The target, an immunoglobulin V-set domain-containing protein from Sparus aurata, offers a site where aromatic rings lie beside both positive and negative side chains. A binder must cover the rings while leaving each charge a partner or access to water. Here the binder is a nanobody, with three variable loops (CDR1 to CDR3) on a framework. All structures and binding outcomes below are computed predictions, with no affinity measurements behind them.

Target sequence: LTALIHELFLPLGVGCEELSPDKNEESSLEDSTVTLSYTYSKQADSNDHFFWYQQYPGKPPEFLLYISGLNVTRPAESLKSDTKFSTKLSEEKRGVILQISSAAVTDSVVYYCAVSDFNSHDTENQIR

Starting nanobody: QVQLQESGGGLVQPGGSLRLSCAASGSTFSGNGVGWYRQAPGKQREPVAISLEEDNTAYAEPVKGRFTISRDNAQNKVYLQMNSLKPEDTAVYYCWLLNFRSASDSWGQGTQVTVSS

Modelled complex:
């Protein structure tokens, strides 16, 4: 069984180069735990907000999990009692990790992480 | 279109208290992230308190134990209770709403808090 990550998408206009996937694809056996990771261009701080999405072919991306630069998480409402997905920051807060437990063929889709730094942008560049 | 309006700022002596409130239209605080940020003169805007859910909050170190964020879903408002205020708390305070599904946010216009003897 293979879980694939193909691309980093940054749906907001905040620095497209701030996150890089550590691998473009991950392959795994069924029922194993899969770890997907991105490297952040700097050490995450309290102004950083990370969002994990899952996208099936032909469908819009769906929100899975949020994690802040303070390592505080919030799953999508549909996943609140679900333990399949979890997220954490890497050591020294330079990476963002998604874990997919009990991998299944239906998990072989695209995952990506977006980051927004709502406080570091210049106000001259923000549309109000 | 989401609009946020803060109120409750003002001048207060050190050690005093203020309660800020934020009303929203065009969206709800329920189901979304909420927070308060502040910006002192000559400094960047910084987070003060963030609530991802009613029981999931985080505070900046300088305000821990002194400030409390809360929600009132029935009135679609959020609050920041500010106790034991210090001169270094002087800033414009902004209400903030985060939509987890779209990774987008909204800001209020800010309310001035001045702590001076």
């Amino acid at each position: 069984l293979t879980a694939l990550i193909h691309e980093l998408f940054l749906p907001l206009g905040v620095g497209c180069e701030e996150l890089s996937p550590d691998k473009n694809e991950e392959s795994s056996l069924e029922d194993s735990t899969v770890t997907l990771s991105y490297t952040y261009s700097k050490q995450a701080d309290s102004n950083d907000h990370f969002f994990w999405y899952q996208q099936y072919p032909g469908k819009p991306p769906e929100f899975l999990l949020y994690i802040s630069g303070l390592n505080v998480t919030r799953p999508a409402e549909s996943l609140k009692s679900d333990t399949k997905f979890s997220t954490k920051l890497s050591e020294e807060k330079r990476g963002v990790i998604l874990q997919i437990s009990s991998a299944a063929v239906t998990d072989s889709v695209v995952y990506y992480c977006a980051v927004s730094d709502f406080n570091s942008h210049d106000t001259e560049n923000q549309i109000r | 279109q989401v609009q946020l309006q803060e109120s409750g700022g003002g001048l207060v002596q050190p050690g005093g208290s203020l309660r800020l409130s934020c009303a929203a239209s065009g969206s709800t605080f329920s189901g979304n992230g909420v927070g308060w940020y502040r910006q002192a003169p000559g400094k960047q805007r910084e987070p003060v308190a963030i609530s991802l859910e009613e029981d999931n909050t985080a505070y900046a170190e300088p305000v821990k134990g002194r400030f409390t964020i809360s929600r009132d879903n029935a009135q679609n408002k959020v609050y920041l209770q500010m106790n034991s205020l210090k001169p270094e708390d002087t800033a414009v305070y902004y209400c903030w709403l985060l939509n987890f599904r779209s990774a987008s946010d909204s800001w209020g216009q800010g309310t001035q808090v001045t702590v001076s003897s």

Numbering runs sequentially along each chain rather than following an antibody scheme. Every replacement is in the binder, and each variant is compared with the parent sequence, the best design up to that point.

## Variant 1

Binder Leu52, in CDR2, packs against target Tyr66, Val72 and Arg74, with a backbone hydrogen bond to Arg74. In CDR3, Trp96 rests on target His49 and Phe118. What verdict would you give p.Leu52Lys with p.Trp96Tyr for binding?

Prediction: Very unfavourable; binding drops sharply. No reliable pose emerges. Lysine would bring positive charge near target Arg74, and tyrosine covers less surface than tryptophan; either could be responsible.

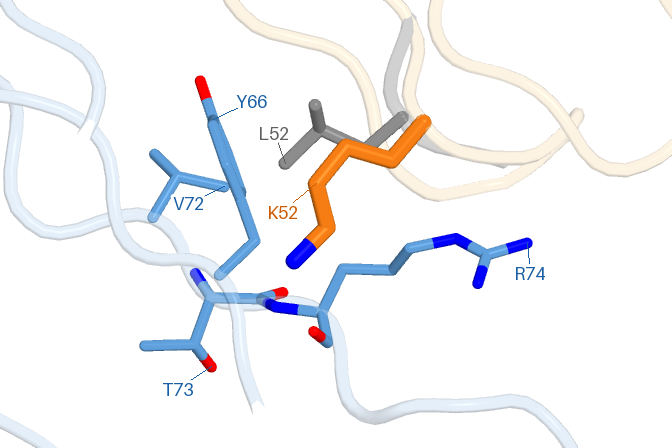
p.Leu52Lys overlaid on the parent pose near target Tyr66, Val72 and Arg74, with the old side chain gray, the new one orange and target residues blue. The close-ups each come from a single predicted structure, whose polar contacts are dashed; the discussion ignores those that don't recur across predictions.

## Variant 2

In CDR3, Leu98 touches target Phe51, Tyr66 and Phe118, while Phe100 meets target Phe63, Tyr66 and Arg74. Weaker or stronger: the binder with p.Leu98Ile and p.Phe100Glu?

Prediction: Much weaker. The pose is uncertain. Burying a carboxylate among rings is probably costly, though the isoleucine may contribute too.

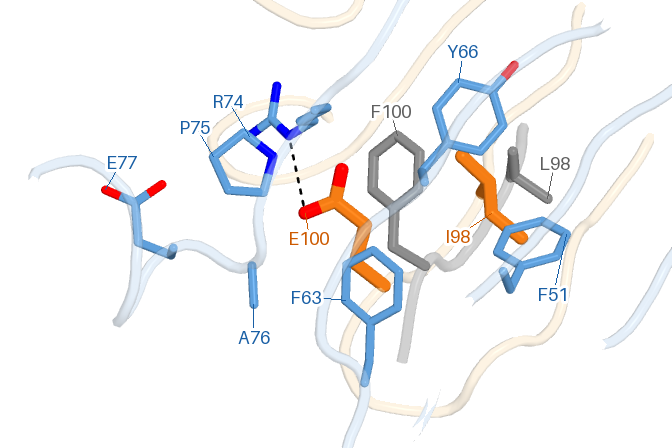
p.Leu98Ile and p.Phe100Glu with target Phe51, Phe63, Tyr66 and Arg74.

## Variant 3

Ile50, in CDR2, only grazes target His49. Will the target be bound less tightly after p.Ile50Val?

Prediction: Yes, less tightly. Valine, one carbon shorter, keeps no consistent target contact. So faint a touch hardly explains the loss; isoleucine may also support neighbouring binder residues.

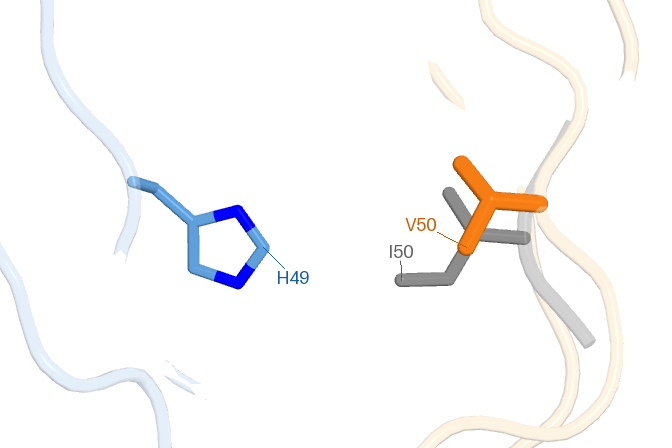
p.Ile50Val beside target His49.

## Variant 4

Leu52 lies against target Tyr66, Val72 and Arg74; CDR3 Ser102 brushes target Leu12 and Tyr53. Should p.Leu52Ile with p.Ser102Asp be considered a gain-of-binding variant?

Prediction: No, it loses binding. Ile52 keeps the backbone hydrogen bond but misses target Val72, and binder Glu53 stops packing against target Arg74. Asp102 remains peripheral. Branching closer to the backbone may fit poorly at 52, although the added charge at 102 could also matter.

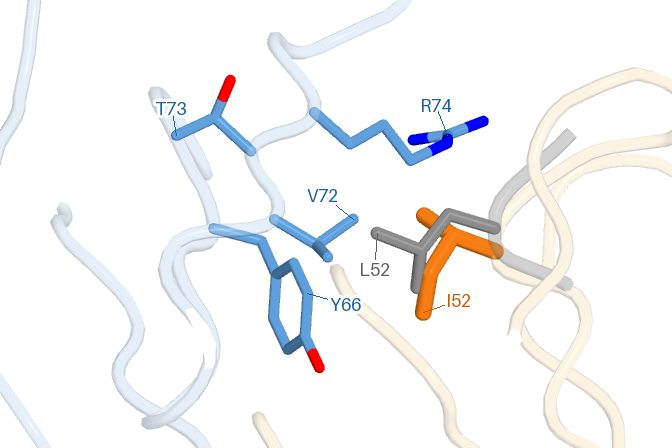
p.Leu52Ile with target Tyr66, Val72, Thr73 and Arg74.

## Variant 5

Leu98 sits among target Phe51, Tyr66 and Phe118, and CDR3 Ala103 touches target Leu12 and Phe51. Is the variant with p.Leu98Arg and p.Ala103Pro going to bind worse?

Prediction: Yes, worse. It has no dependable pose. Arginine may be too long and polar for this pocket, or proline may distort the loop.

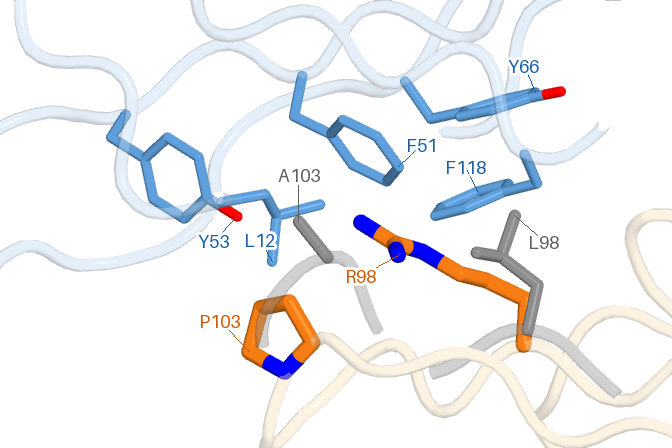
p.Leu98Arg and p.Ala103Pro overlaid on the parent pose, with target Leu12, Phe51, Tyr66 and Phe118.

## Variant 6

Gly31, in CDR1, lightly touches target Arg74, and Ala103 nestles against target Leu12 and Phe51. Do p.Gly31Ala and p.Ala103Glu leave the target bound more firmly than the parent sequence does?

Prediction: No, far less firmly. The model cannot place the binder with confidence. Glutamate seems ill suited to a small nonpolar space, but an extra methyl at 31 might also crowd the interface.

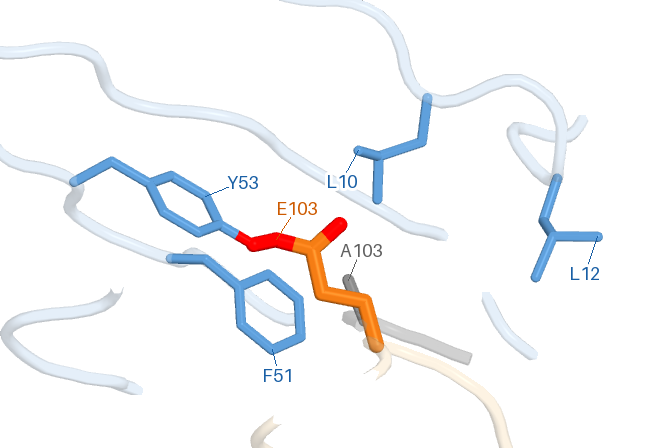
p.Ala103Glu near target Leu10, Leu12, Phe51 and Tyr53.

## Variant 7

The ring of Phe100 contacts target Phe63, Tyr66 and Arg74. What verdict would you give p.Phe100Leu for binding?

Prediction: Unfavourable; binding goes down. The pose becomes unreliable. Leucine is also hydrophobic, so this lone replacement suggests that the site prefers a broad, flat ring against its aromatic and guanidinium groups.

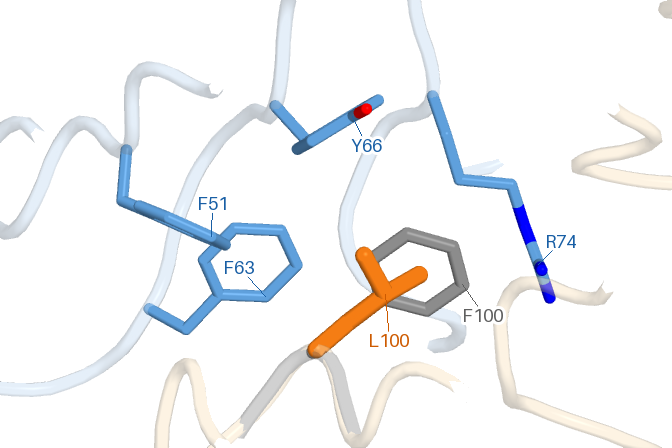
p.Phe100Leu among target Phe51, Phe63, Tyr66 and Arg74.

## Variant 8

Arg101, in CDR3, skims target Tyr53 and Phe63. Weaker or stronger: the binder with p.Arg101Thr?

Prediction: Neither; binding is about the same. Threonine makes the same faint contacts, so arginine's length and charge appear dispensable. The parent sequence stays.

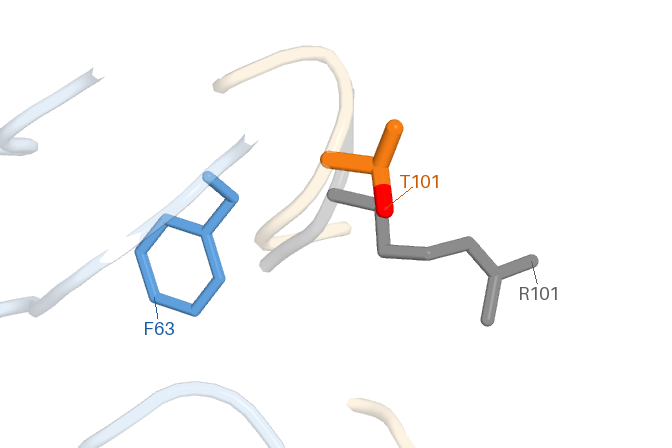
p.Arg101Thr beside target Phe63.

## Variant 9

Leu52 covers target Tyr66, Val72 and Arg74, whereas CDR3 Ser104 has no lasting target contact. Will the target be bound less tightly after p.Leu52Lys and p.Ser104Pro?

Prediction: Yes, much less tightly. No trustworthy pose results. Both variants carrying Lys52 fare badly, which casts suspicion on its charge, but proline could separately strain CDR3.

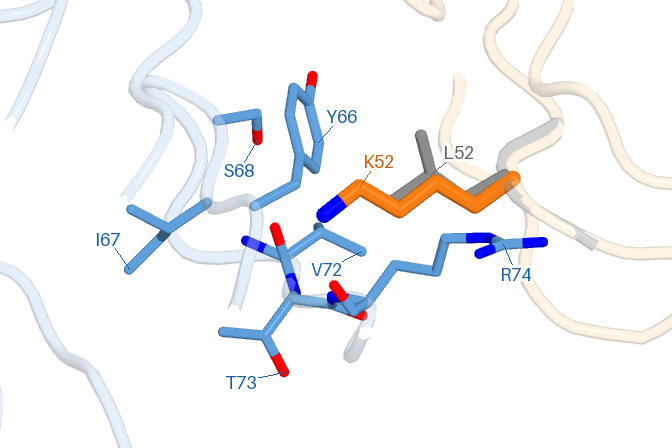
p.Leu52Lys overlaid on the parent pose, with target Tyr66, Val72, Thr73 and Arg74.

## Variant 10

Phe100 occupies the space between target Phe63, Tyr66 and Arg74. Should p.Phe100Asn be considered a gain-of-binding variant?

Prediction: No, it loses a great deal of binding. The binder's placement is unresolved. Asparagine gives up both the ring and the hydrophobicity, which plausibly explains why it fares worse than leucine.

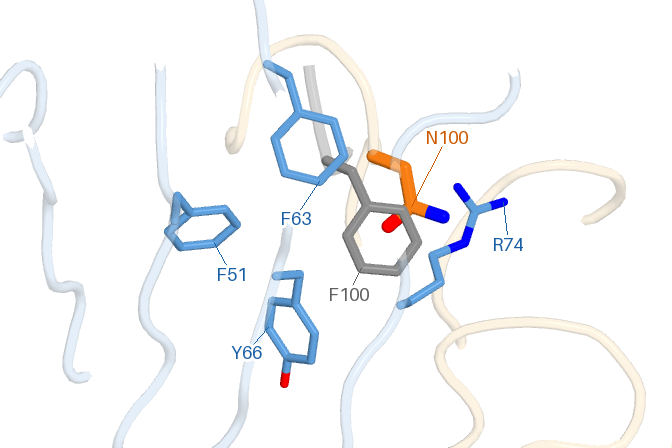
p.Phe100Asn overlaid on the parent pose, with target Phe51, Phe63, Tyr66 and Arg74.

## Variant 11

Leu52 reaches target Tyr66, Val72 and Arg74, and Ser102 lies at the edge of target Leu12 and Tyr53. Is the variant with p.Leu52Ile and p.Ser102Gly going to bind worse?

Prediction: Yes, far worse. Its pose is uncertain, unlike that of variant 4, which differs only in having Asp102. Glycine may loosen CDR3, adding to any cost of Ile52.

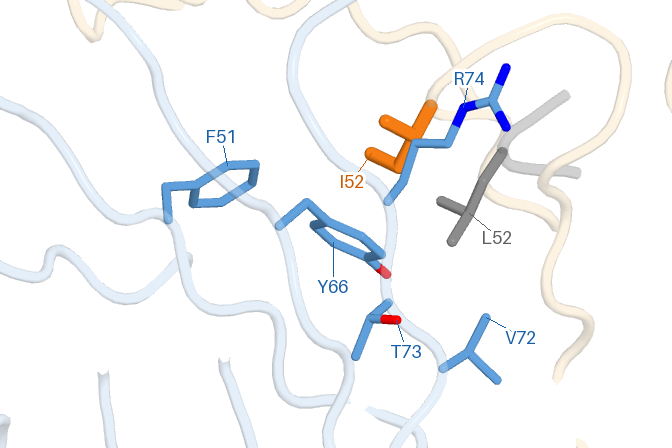
p.Leu52Ile with target Phe51, Tyr66, Val72 and Arg74.

## Variant 12

Asp105, in CDR3, packs against target Phe118, a loop residue. Does p.Asp105Ser leave the target bound more firmly than the parent sequence does?

Prediction: Yes, more firmly. Serine keeps the same contact. The likely benefit is removing a negative charge beside a nonpolar ring in an acid-rich stretch of the target. This variant becomes the parent sequence.

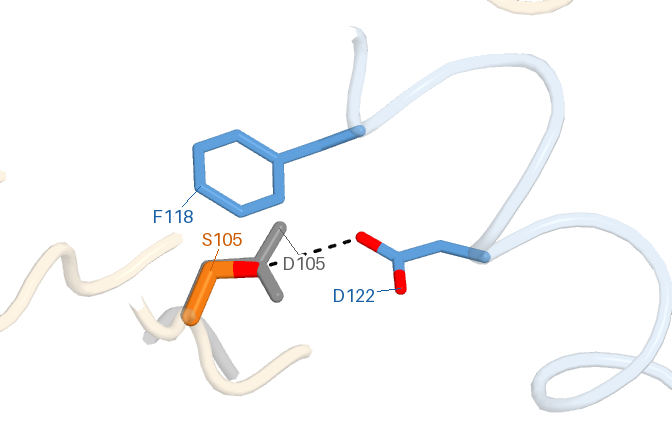
p.Asp105Ser near target Phe118 and Asp122.

## Variant 13

Glu53, in CDR2, lies along target Arg74 and forms a salt bridge with target Lys80. Leu98 contacts target Phe51, Tyr66 and Phe118. What verdict would you give p.Glu53Gln with p.Leu98Ile for binding?

Prediction: Unfavourable; binding goes down. The binder shifts. Gln53 stays against target Arg74 and hydrogen-bonds to target Glu77, while binder Asp55 takes over Lys80. Ile98 retains only target Phe51. Binder Tyr37 and Arg45 move onto target Phe118 as Ser105 leaves it, and Arg45 loses its backbone hydrogen bond to target Asn119. The new contacts apparently fail to compensate, though neither replacement can be singled out.

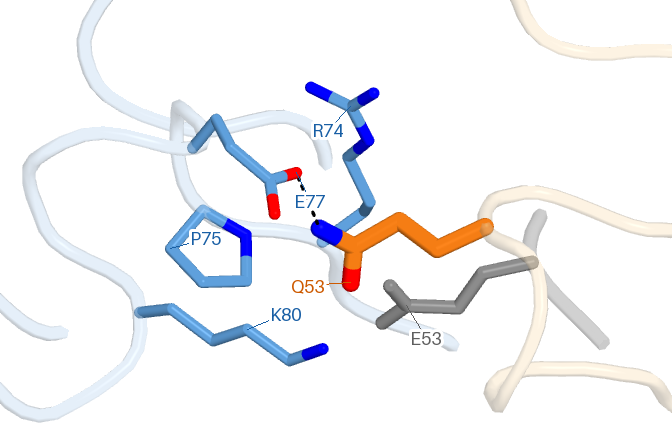
p.Glu53Gln with target Arg74, Glu77 and Lys80.

## Variant 14

Glu53 meets target Arg74 and Lys80, and in this parent Ser104 just reaches target Phe118. Weaker or stronger: the binder with p.Glu53Asp and p.Ser104Thr?

Prediction: Stronger. Asp53 forms its salt bridge with target Arg74 instead of Lys80, and Thr104 only brushes target Phe118. Binder Asn56 loses its hydrogen bond to the backbone of target Thr73. The shorter acid may pair better with the arginine, but threonine could also help by steadying the loop. Both replacements enter the parent sequence.

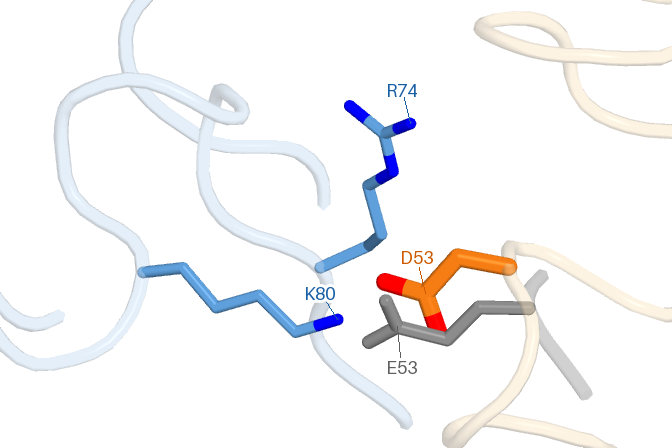
p.Glu53Asp near target Arg74 and Lys80.

## Variant 15

Ala103 now packs against target Phe51 and makes a backbone hydrogen bond to target Tyr53; Thr104 grazes target Phe118. Will the target be bound less tightly after p.Ala103Ser and p.Thr104Ser?

Prediction: Yes, less tightly. Ser103 keeps alanine's contacts and adds a hydrogen bond to target Tyr53, Ser104 still grazes Phe118, and binder Pro47 gains target Asn47. However, binder Asp53 loses its salt bridge to target Arg74. An added hydrogen bond may not repay the cost of taking a hydroxyl out of water, and Thr104's methyl may be missed.

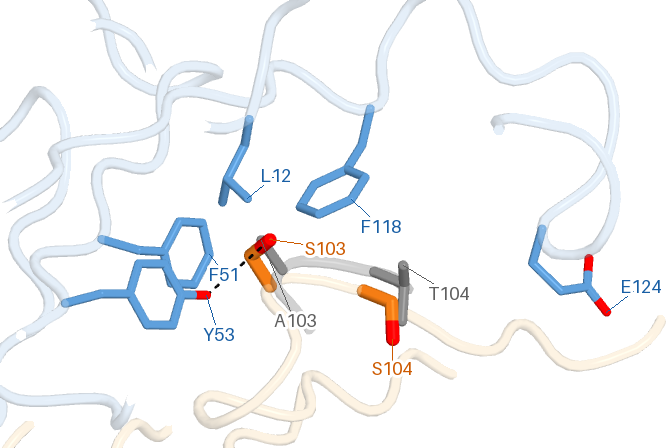
p.Ala103Ser and p.Thr104Ser with target Leu12, Phe51, Tyr53 and Phe118.

## Variant 16

Tyr59, in CDR2, has no regular target contact, while Leu98 spans target Phe51, Tyr66 and Phe118. Should p.Tyr59Arg with p.Leu98Ile be considered a gain-of-binding variant?

Prediction: No, it loses binding heavily. Arg59 also stays clear of the target, and Ile98 misses target Tyr66, as in variant 13. Leucine's shape probably spans the pocket better, although Arg59 might disturb the binder itself.

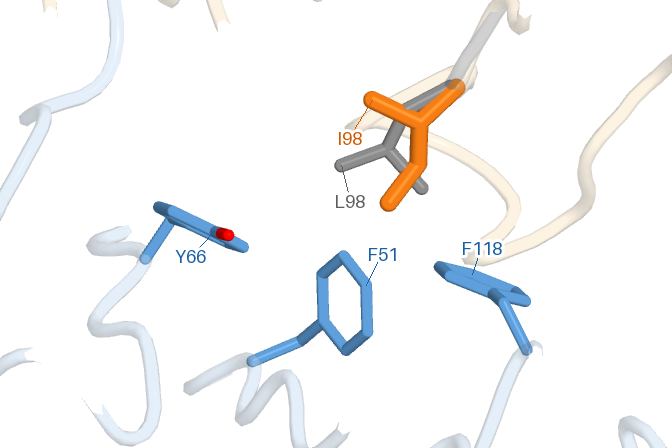
p.Leu98Ile among target Phe51, Tyr66 and Phe118.

## Variant 17

Ser105 rests against target Phe118. Is the p.Ser105Asp variant going to bind worse?

Prediction: Yes, far worse. Aspartate still touches the ring, but binder framework residue Trp107 loses its packing there. This reversal of variant 12 supports the inference that negative charge is unwelcome at 105.

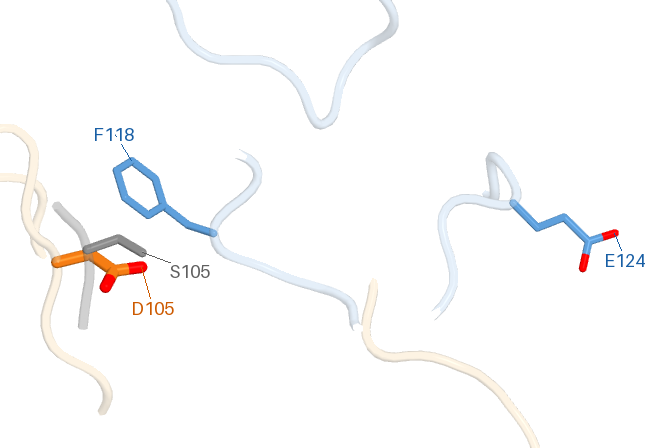
p.Ser105Asp near target Phe118 and Glu124.

## Variant 18

Phe100 packs against target Phe63, Tyr66 and Arg74, with a backbone hydrogen bond to target Tyr53. Arg101 lightly touches target Tyr53 and Phe63. Do p.Phe100Tyr and p.Arg101Asp leave the target bound more firmly than the parent sequence does?

Prediction: Yes, more firmly. Tyr100 preserves those contacts and also reaches target Phe51. Asp101 stays marginal, and binder Glu54 comes near the like-charged target Glu77. Fuller aromatic packing is a plausible reason, though the charge reversal at 101 may contribute. Both replacements are kept.

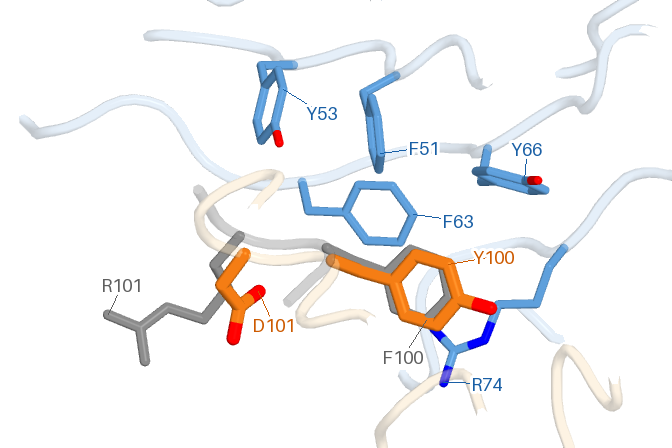
p.Phe100Tyr and p.Arg101Asp with target Phe51, Tyr53, Phe63, Tyr66 and Arg74.

## What this target asks of a binder

The best design is variant 18, predicted to bind far better than the starting nanobody, with a confidently modelled interface. It carries p.Glu53Asp, p.Phe100Tyr, p.Arg101Asp, p.Ser104Thr and p.Asp105Ser.

Final sequence: QVQLQESGGGLVQPGGSLRLSCAASGSTFSGNGVGWYRQAPGKQREPVAISLDEDNTAYAEPVKGRFTISRDNAQNKVYLQMNSLKPEDTAVYYCWLLNYDSATSSWGQGTQVTVSS

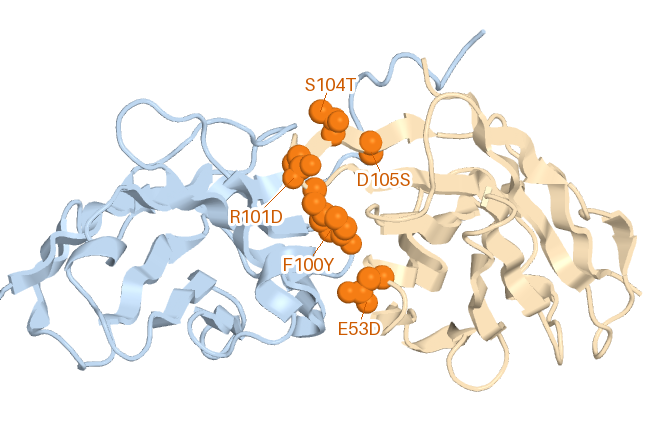
The whole final complex, with the target pale blue, the binder pale orange and side chains that differ from the start as orange spheres.

The predictions favour nonpolar coverage of the target's strand face. Binder position 100 needs an aromatic ring among target Phe51, Phe63, Tyr66 and Arg74. The best design also keeps Leu52, Leu98 and a small Ala103, although none of these is tested alone. Around target Phe118, the models favour uncharged Ser105, with binder Trp96 and Trp107 packed against the ring. Ile50 is worth keeping despite its scant contact.

Charge appears most useful at binder position 53, where aspartate pairs with both target Arg74 and Lys80 in the final model, although it and binder Glu54 lie close to target Glu77. Position 101 seems tolerant. The predictions argue most directly against a non-aromatic residue at 100 and aspartate at 105. More tentatively, they discourage charge or isoleucine at 52 and 98, larger or polar residues at 103, and glycine or proline substitutions at 102 to 104.